Engineer: The target is a DUF59 domain-containing protein from Thermoprotei: MSKEELISRVVNVLKTIYDPEIPINIYDLGLIYRVDVDESNVVYIDMTLTTPACPITVFVVQQVINYVRGVEGVKDVKVNITFNPPWNPSMMTKEGRERFKQLFGYDIVEEYLKSSRSGSPNAR

The starting antibody Fv, numbered sequentially along each chain, is: VH: QVQLVESGPALVKPTQTLTLTCSFSGFSLSDPGIGISWIRQPPGKALEWLALINHNDHKRYSSSLKTRLTISKDTSKSQVVLTMTNMDPVDTATYYCARKVLDIGSIAFYFDLWGRGTLVTVSS VL: QPVLTQPPSASGTPGQRVTISCSGSSSLTGFHRVSWYQQVPGTAPKLLIYGSDKRPSGVPDRFSGSKSATSASLAISGLQSEDEADYYCAALDFSLNPSWVFGGGTKLTVL

The predicted pose of the binder on its target:
Amino acid sequence: MSKEELISRVVNVLKTIYDPEIPINIYDLGLIYRVDVDESNVVYIDMTLTTPACPITVFVVQQVINYVRGVEGVKDVKVNITFNPPWNPSMMTKEGRERFKQLFGYDIVEEYLKSSRSGSPNAR
Amino acid sequence: QVQLVESGPALVKPTQTLTLTCSFSGFSLSDPGIGISWIRQPPGKALEWLALINHNDHKRYSSSLKTRLTISKDTSKSQVVLTMTNMDPVDTATYYCARKVLDIGSIAFYFDLWGRGTLVTVSS
Amino acid sequence: QPVLTQPPSASGTPGQRVTISCSGSSSLTGFHRVSWYQQVPGTAPKLLIYGSDKRPSGVPDRFSGSKSATSASLAISGLQSEDEADYYCAALDFSLNPSWVFGGGTKLTVL
Repeated sequence: MSKEELISRVVNVLKTIYDPEIPINIYDLGLIYRVDVDESNVVYIDMTLTTPACPITVFVVQQVINYVRGVEGVKDVKVNITFNPPWNPSMMTKEGRERFKQLFGYDIVEEYLKSSRSGSPNAR
Repeated sequence: QVQLVESGPALVKPTQTLTLTCSFSGFSLSDPGIGISWIRQPPGKALEWLALINHNDHKRYSSSLKTRLTISKDTSKSQVVLTMTNMDPVDTATYYCARKVLDIGSIAFYFDLWGRGTLVTVSS
Repeated sequence: QPVLTQPPSASGTPGQRVTISCSGSSSLTGFHRVSWYQQVPGTAPKLLIYGSDKRPSGVPDRFSGSKSATSASLAISGLQSEDEADYYCAALDFSLNPSWVFGGGTKLTVL
């Protein structure tokens, strides 16, 4: 199995893991910064969280570990939690933005960009 | 000065249509992530959400009341209007309009500003 | 129908810490960042907490919020007589269309 095929299977599994408070999967929310596979089929995942001090985030990280470890051909999984860069809405996939629009009636990325142009303190 | 003011108070008869107007000042519905919601409170009872209109005219309604509710806005008058058909004595309540905001960085929605409320009495 | 459940009443003496709970019904997507509102009788509700734990400008720091997977909590430290009010939690429910749900309210009495 090629590295690219294994990464694709891992990404598909990550799309089945949902944020516990927002019904959008963690990959489409843009919480997964990197998926890589070494020569021994160990998977490396850099990910972030929208609320770094929330106890519920341990549950999400455990789901990532358990679900990715269950992918055929994966030997092991290493997860690194990082907040650099800080998350922002522009990191969402097109599918995540569309899901947000279905739920809340507008495109969060467009609202984020408008805040940047208007000089809002939260535009960064 | 930022404020919301509901029309009324009102006395309506059963089966009549209620029309309430929320007049707002000190902010714009064109601001990112802003909306206006209607929330009611029967005497001595809990708050009940009724409807929302977003800055981009996207609308949401309480599922139990949606066949009776219409929300609209008139940006030229800085007003939001709620219409509720087929009024019944159980609809007697204080009706509030409230500003809905979005904290983009944490994806949190909340009501940061409330009108004083207006009493609507439905009696035969 | 999704509900947020609060105890109907709570009490404390001045200077104490009081907590008010808010729990969602069996819906897994019944929460989207809890907010808390204070309502002094005869007045409109006032925002105390948004995003489960964030306090807007002008709200005293003795008010704090927290959330776990299925419940949220409002804490009031250094209880004062002016804190006597009704307290409501609110959240978005995703079980049907996104809609706001309010808890039943908690009447806080300061003894």

Analyst: All structures and binding effects here are computed predictions, not measurements.

Engineer: What does VH H55→Y do in CDR-H2?

Analyst: It brings a large predicted loss. Histidine packs against target Y106 and E111 and hydrogen-bonds to E111. Tyrosine yields no reliable pose, so poor fit of the longer side chain is only a guess. The starting design remains the incumbent.

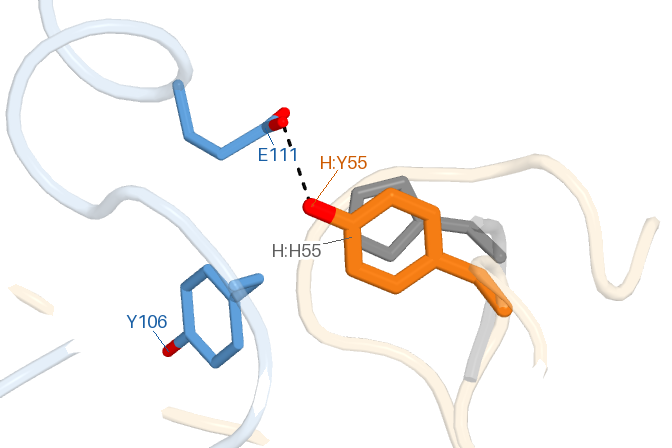
VH H55→Y beside target Y106 and E111, with the old side chain gray, the new one orange and target residues blue. These views use one predicted model apiece and draw its polar contacts as dashes; the text goes by what most predictions agree on, which may be fewer bonds.

Engineer: And VH G105→F, in CDR-H3?

Analyst: This is predicted to boost binding. Glycine only grazes target W87, whereas phenylalanine lies against target N88, Y112, N122 and R124. VH I104 also gains a backbone hydrogen bond to target N122. The ring probably covers unused surface, and this candidate becomes the incumbent.

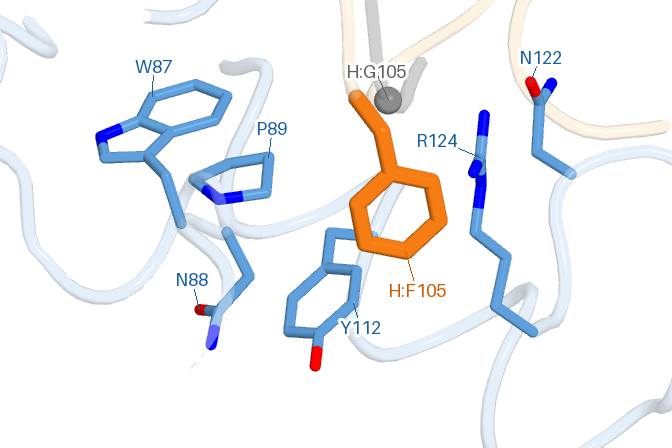
VH G105→F with target W87, N88, P89, Y112, N122 and R124.

Engineer: How does VL D53→S fare in CDR-L2?

Analyst: It ranks about level. Neither residue keeps a steady hold on the target. VH N54 loses its hydrogen bond to the target F104 backbone, at no evident cost. Aspartate stays.

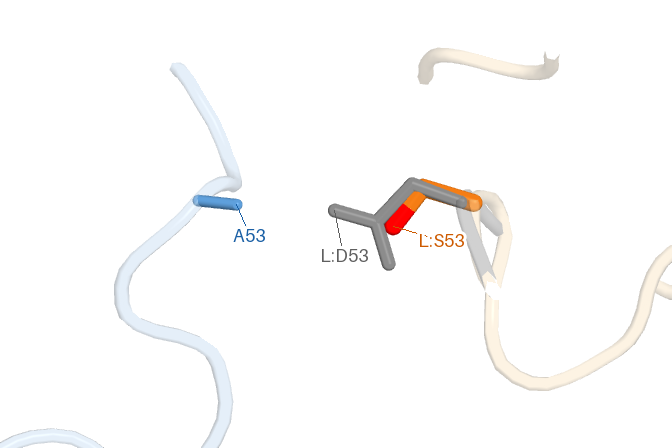
VL D53→S with target A53.

Engineer: What if the new CDR-H3 residue changes again, with VH F105→S?

Analyst: That is expected to hurt. The ring's packing gives way to a faint touch on target W87, and the bond from VH I104 to target N122 disappears. Serine behaves much like glycine, suggesting that the site rewards bulk. Phenylalanine stays.

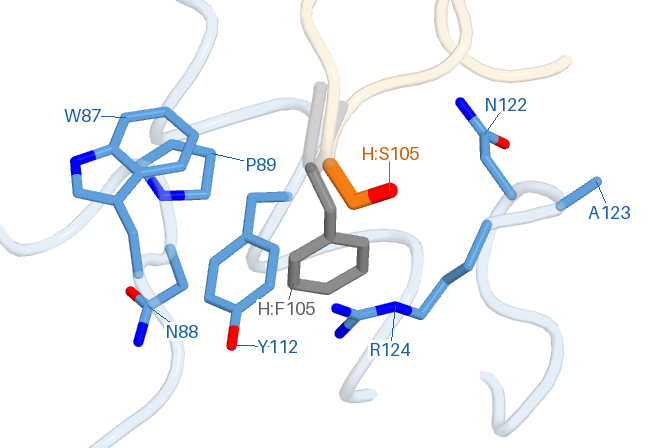
VH F105→S with target W87, N88, Y112, N122 and R124.

Engineer: What about VH D103→S in the same loop?

Analyst: The candidate ranks lower and is dropped. Aspartate brushes target N122, and serine brushes target R124. Although VH I107 gains packing on target F100, VH I104 loses its backbone bond to target N122. Aspartate may help by positioning the loop.

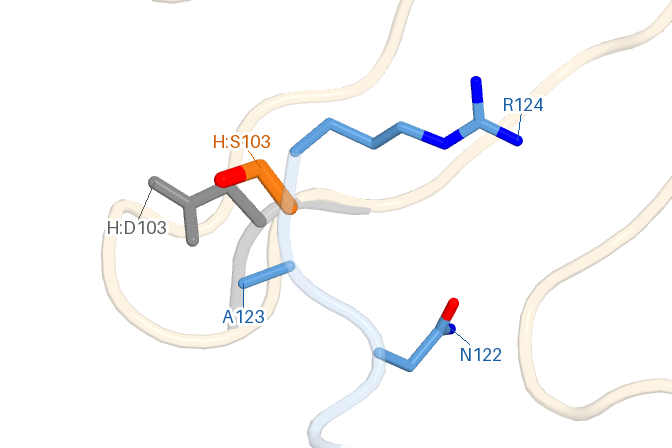
VH D103→S with target N122, A123 and R124.

Engineer: What comes of VL H32→G in CDR-L1?

Analyst: A predicted gain, making it the incumbent. Histidine rests on target I22, while glycine scarcely reaches target E21, but VL S52 now hydrogen-bonds to E21. Removing the side chain may let neighbors settle around that carboxylate.

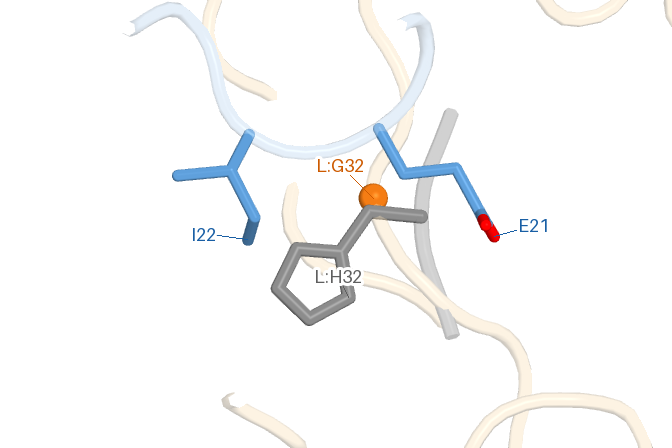
VL H32→G with target E21 and I22.

Engineer: And VL F94→I, in CDR-L3?

Analyst: It is predicted to diminish binding. Phenylalanine spans target P23 and F104; isoleucine reaches only P23. VL L92 picks up target F104 and VH I107 picks up target F100, but other packing and the VL S52 hydrogen bond are lost. The ring's reach seems useful, and it stays.

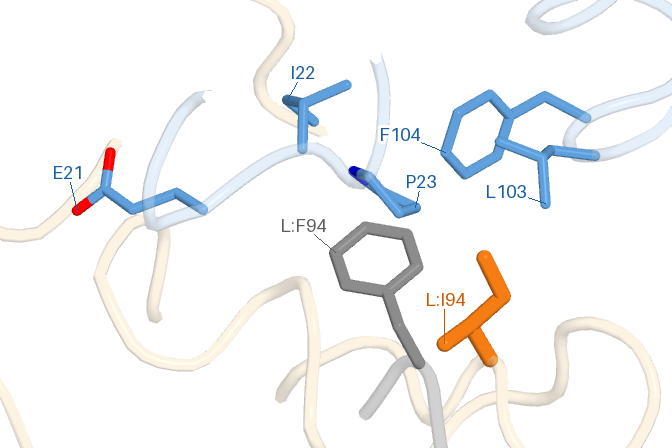
VL F94→I with target P23, L103 and F104.

Engineer: How does VL P98→A compare, further along that loop?

Analyst: The prediction is essentially unchanged. Proline's packing on target L103 fades to a light touch with alanine, while VL L92 gains contact with target F104, perhaps compensating. The incumbent keeps proline.

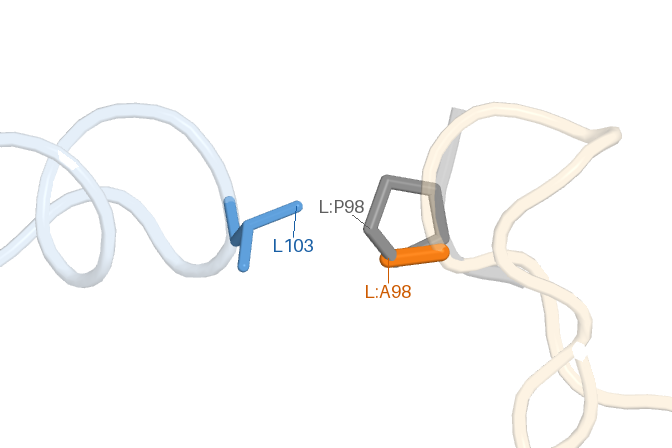
VL P98→A with target L103.

Engineer: Back in CDR-L1, what does VL G32→I do?

Analyst: It ranks lower, so glycine stays. Isoleucine packs against target P20, E21 and I56, far more than glycine manages, and VL R33 gains target I22. Yet VL S52 loses its hydrogen bond to target E21. The added bulk plausibly disturbs this polar site.

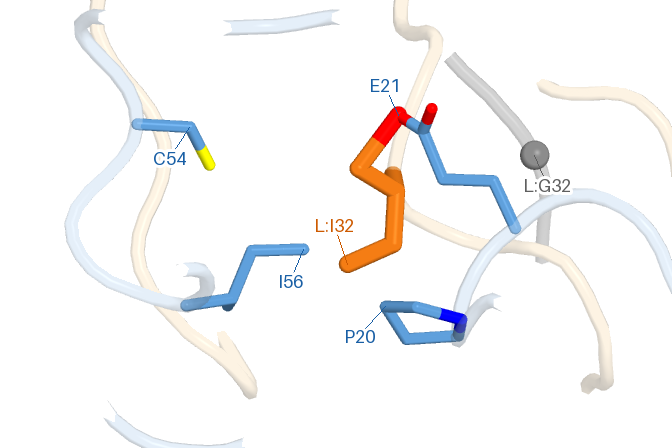
VL G32→I with target P20, E21 and I56, the old binder overlaid on the new pose.

Engineer: What about VL S52→N in CDR-L2?

Analyst: This replacement is expected to help and joins the incumbent. Both residues hydrogen-bond to target E21, so the contacts alone don't explain the difference. The longer amide may meet the carboxylate at a better distance or angle.

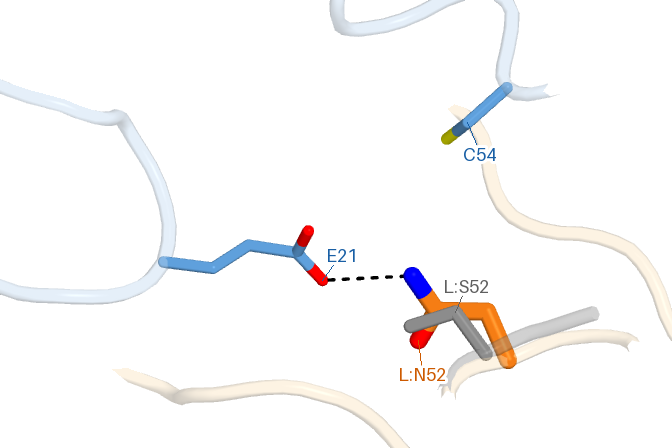
VL S52→N with target E21 and C54.

Engineer: And VH I104→F, in CDR-H3?

Analyst: It makes no clear predicted difference. Both residues pack against target P89, E111, Y112 and N122. Phenylalanine adds target I108 but gives up the backbone bond to N122, while VL R33 gains a salt bridge to target D19. These changes may cancel, and isoleucine stays.

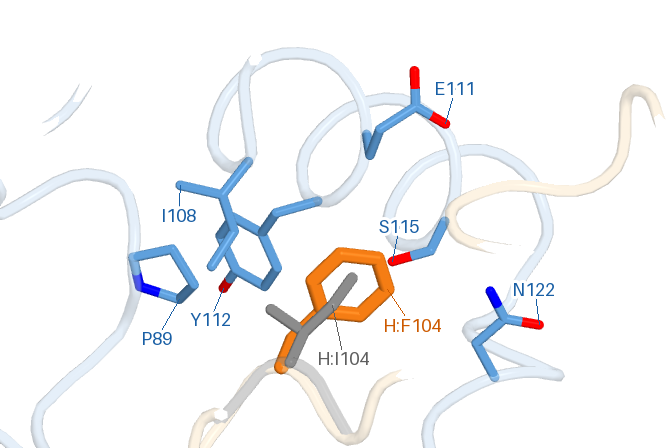
VH I104→F with target P89, I108, E111, Y112 and N122.

Engineer: How does VL F31→L fare in CDR-L1?

Analyst: It ranks alongside the incumbent and is not kept. Either residue only skims target P20 and E21, so the ring probably contributes little. VL K67 gains packing on target I56 without evident benefit.

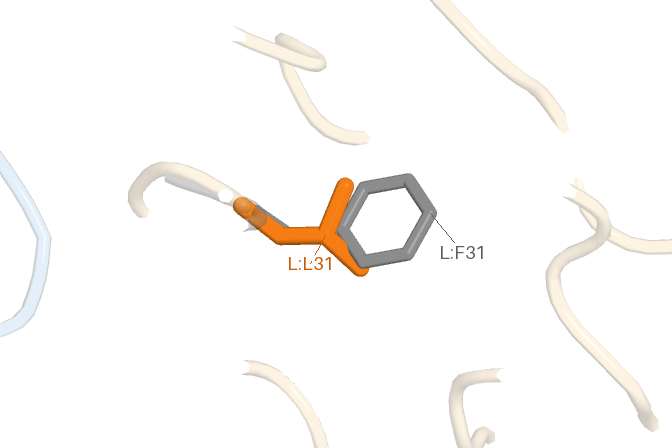
VL F31→L, with no target residue near enough to be drawn.

Engineer: What happens with VH I107→R in CDR-H3?

Analyst: It is predicted to diminish binding sharply. Isoleucine nestles against target I22, W87 and I108. Arginine keeps I22 but leaves the other two, forming a salt bridge with target D19 and a hydrogen bond to target T50. The pose shifts, costing VH P32 its packing on target K114 and S115, and VH G33 its bond to target E111. The new contacts apparently cannot replace a hydrophobic anchor, so isoleucine stays.

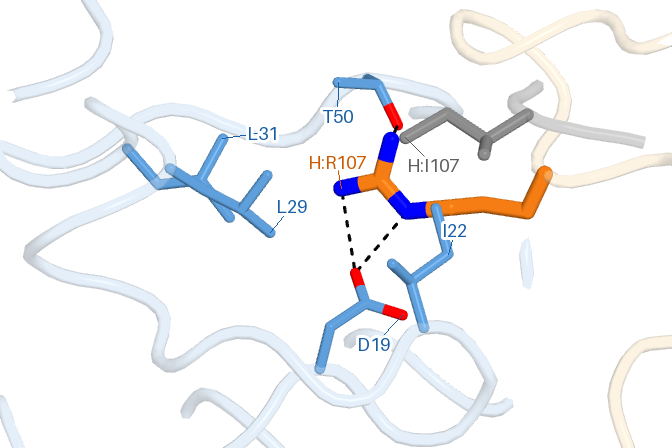
VH I107→R with target D19, I22 and T50, the old binder overlaid on the new pose.

Engineer: What about VH G33→A in CDR-H1?

Analyst: The predicted effect is neutral. Alanine keeps glycine's backbone hydrogen bond to target E111 and adds packing there. VH P32 gains a backbone bond to target Y106, but VH H55 loses its bond to E111, and VH D31 comes near that like charge. A methyl group seems tolerable, though the incumbent keeps glycine.

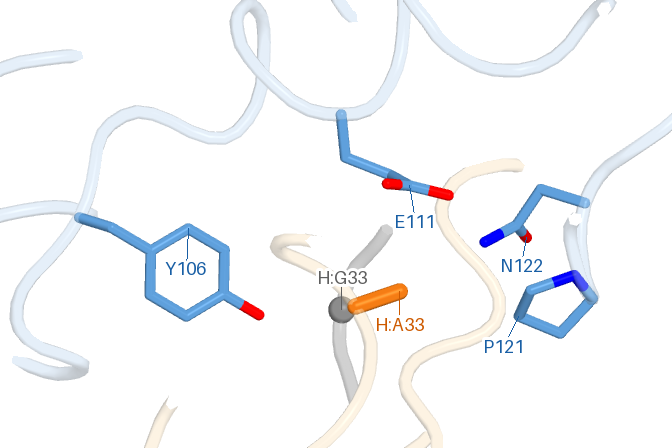
VH G33→A with target Y106 and E111.

Engineer: And VH G33→H at the same position?

Analyst: That gives a predicted loss. Histidine packs against target Y106, I108 and E111, but the backbone bond to E111 goes. VH P32 also loses target K114 and S115, and VH H55 stops packing on E111. The ring probably needs more room than glycine or alanine, and it is not kept.

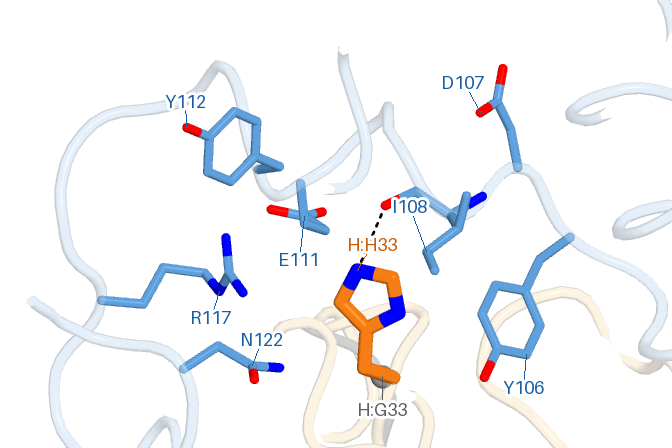
VH G33→H with target Y106, I108 and E111.

Engineer: What does VL G32→K do in CDR-L1?

Analyst: It ranks far lower. Where glycine hardly makes contact, lysine packs against target P20 and E21 and hydrogen-bonds to the P20 backbone, but forms no salt bridge. VL R33 trades target T51 for I22, and framework residue VL K67 loses its packing on E21. Like histidine and isoleucine, lysine may crowd the site, here adding charge near two positive neighbors. Glycine stays.

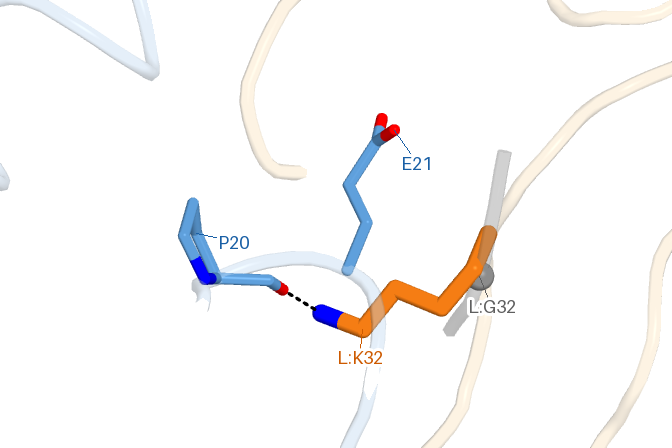
VL G32→K with target P20 and E21.

Engineer: Which design comes out best overall?

Analyst: The one carrying VH G105→F, VL H32→G and VL S52→N. It shows a large predicted gain over the start, with a confidently modelled interface. Its sequence is: VH: QVQLVESGPALVKPTQTLTLTCSFSGFSLSDPGIGISWIRQPPGKALEWLALINHNDHKRYSSSLKTRLTISKDTSKSQVVLTMTNMDPVDTATYYCARKVLDIFSIAFYFDLWGRGTLVTVSS VL: QPVLTQPPSASGTPGQRVTISCSGSSSLTGFGRVSWYQQVPGTAPKLLIYGNDKRPSGVPDRFSGSKSATSASLAISGLQSEDEADYYCAALDFSLNPSWVFGGGTKLTVL

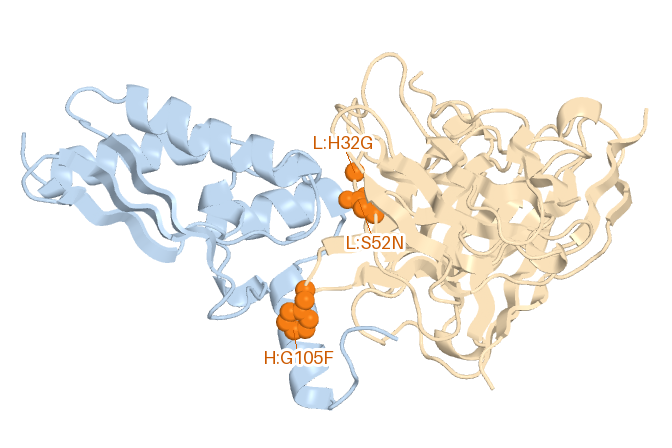
The final complex, with the target pale blue, the binder pale orange and side chains that differ from the start as orange spheres.

Engineer: So what does this target want from a binder?

Analyst: The predictions favor hydrophobic coverage from the third loops. That means an aromatic ring at VH 105 against target N88, P89 and Y112, isoleucine at VH 107 against target I22, W87 and I108, and isoleucine or phenylalanine at VH 104. VL F94 and VH F109 both cover target F104, though only the former is probed by a replacement.

They also favor polar partners around two glutamates. Target E21 takes salt bridges from VL R33 and K67 and a hydrogen bond from VL N52, with glycine preferred at VL 32. Target E111 takes hydrogen bonds from VH H55 and the backbone of VH 33, where glycine or alanine fits. VH D103 is worth keeping despite its faint contact, while VL 31, 53 and 98 tolerate the replacements tried.

The changes to avoid, by these predictions, are bulk at VL 32 or VH 33, tyrosine at VH 55, arginine at VH 107, and smaller side chains at VH 105 or VL 94. A residue's extra contacts can come with a lower ranking when its neighbors lose theirs.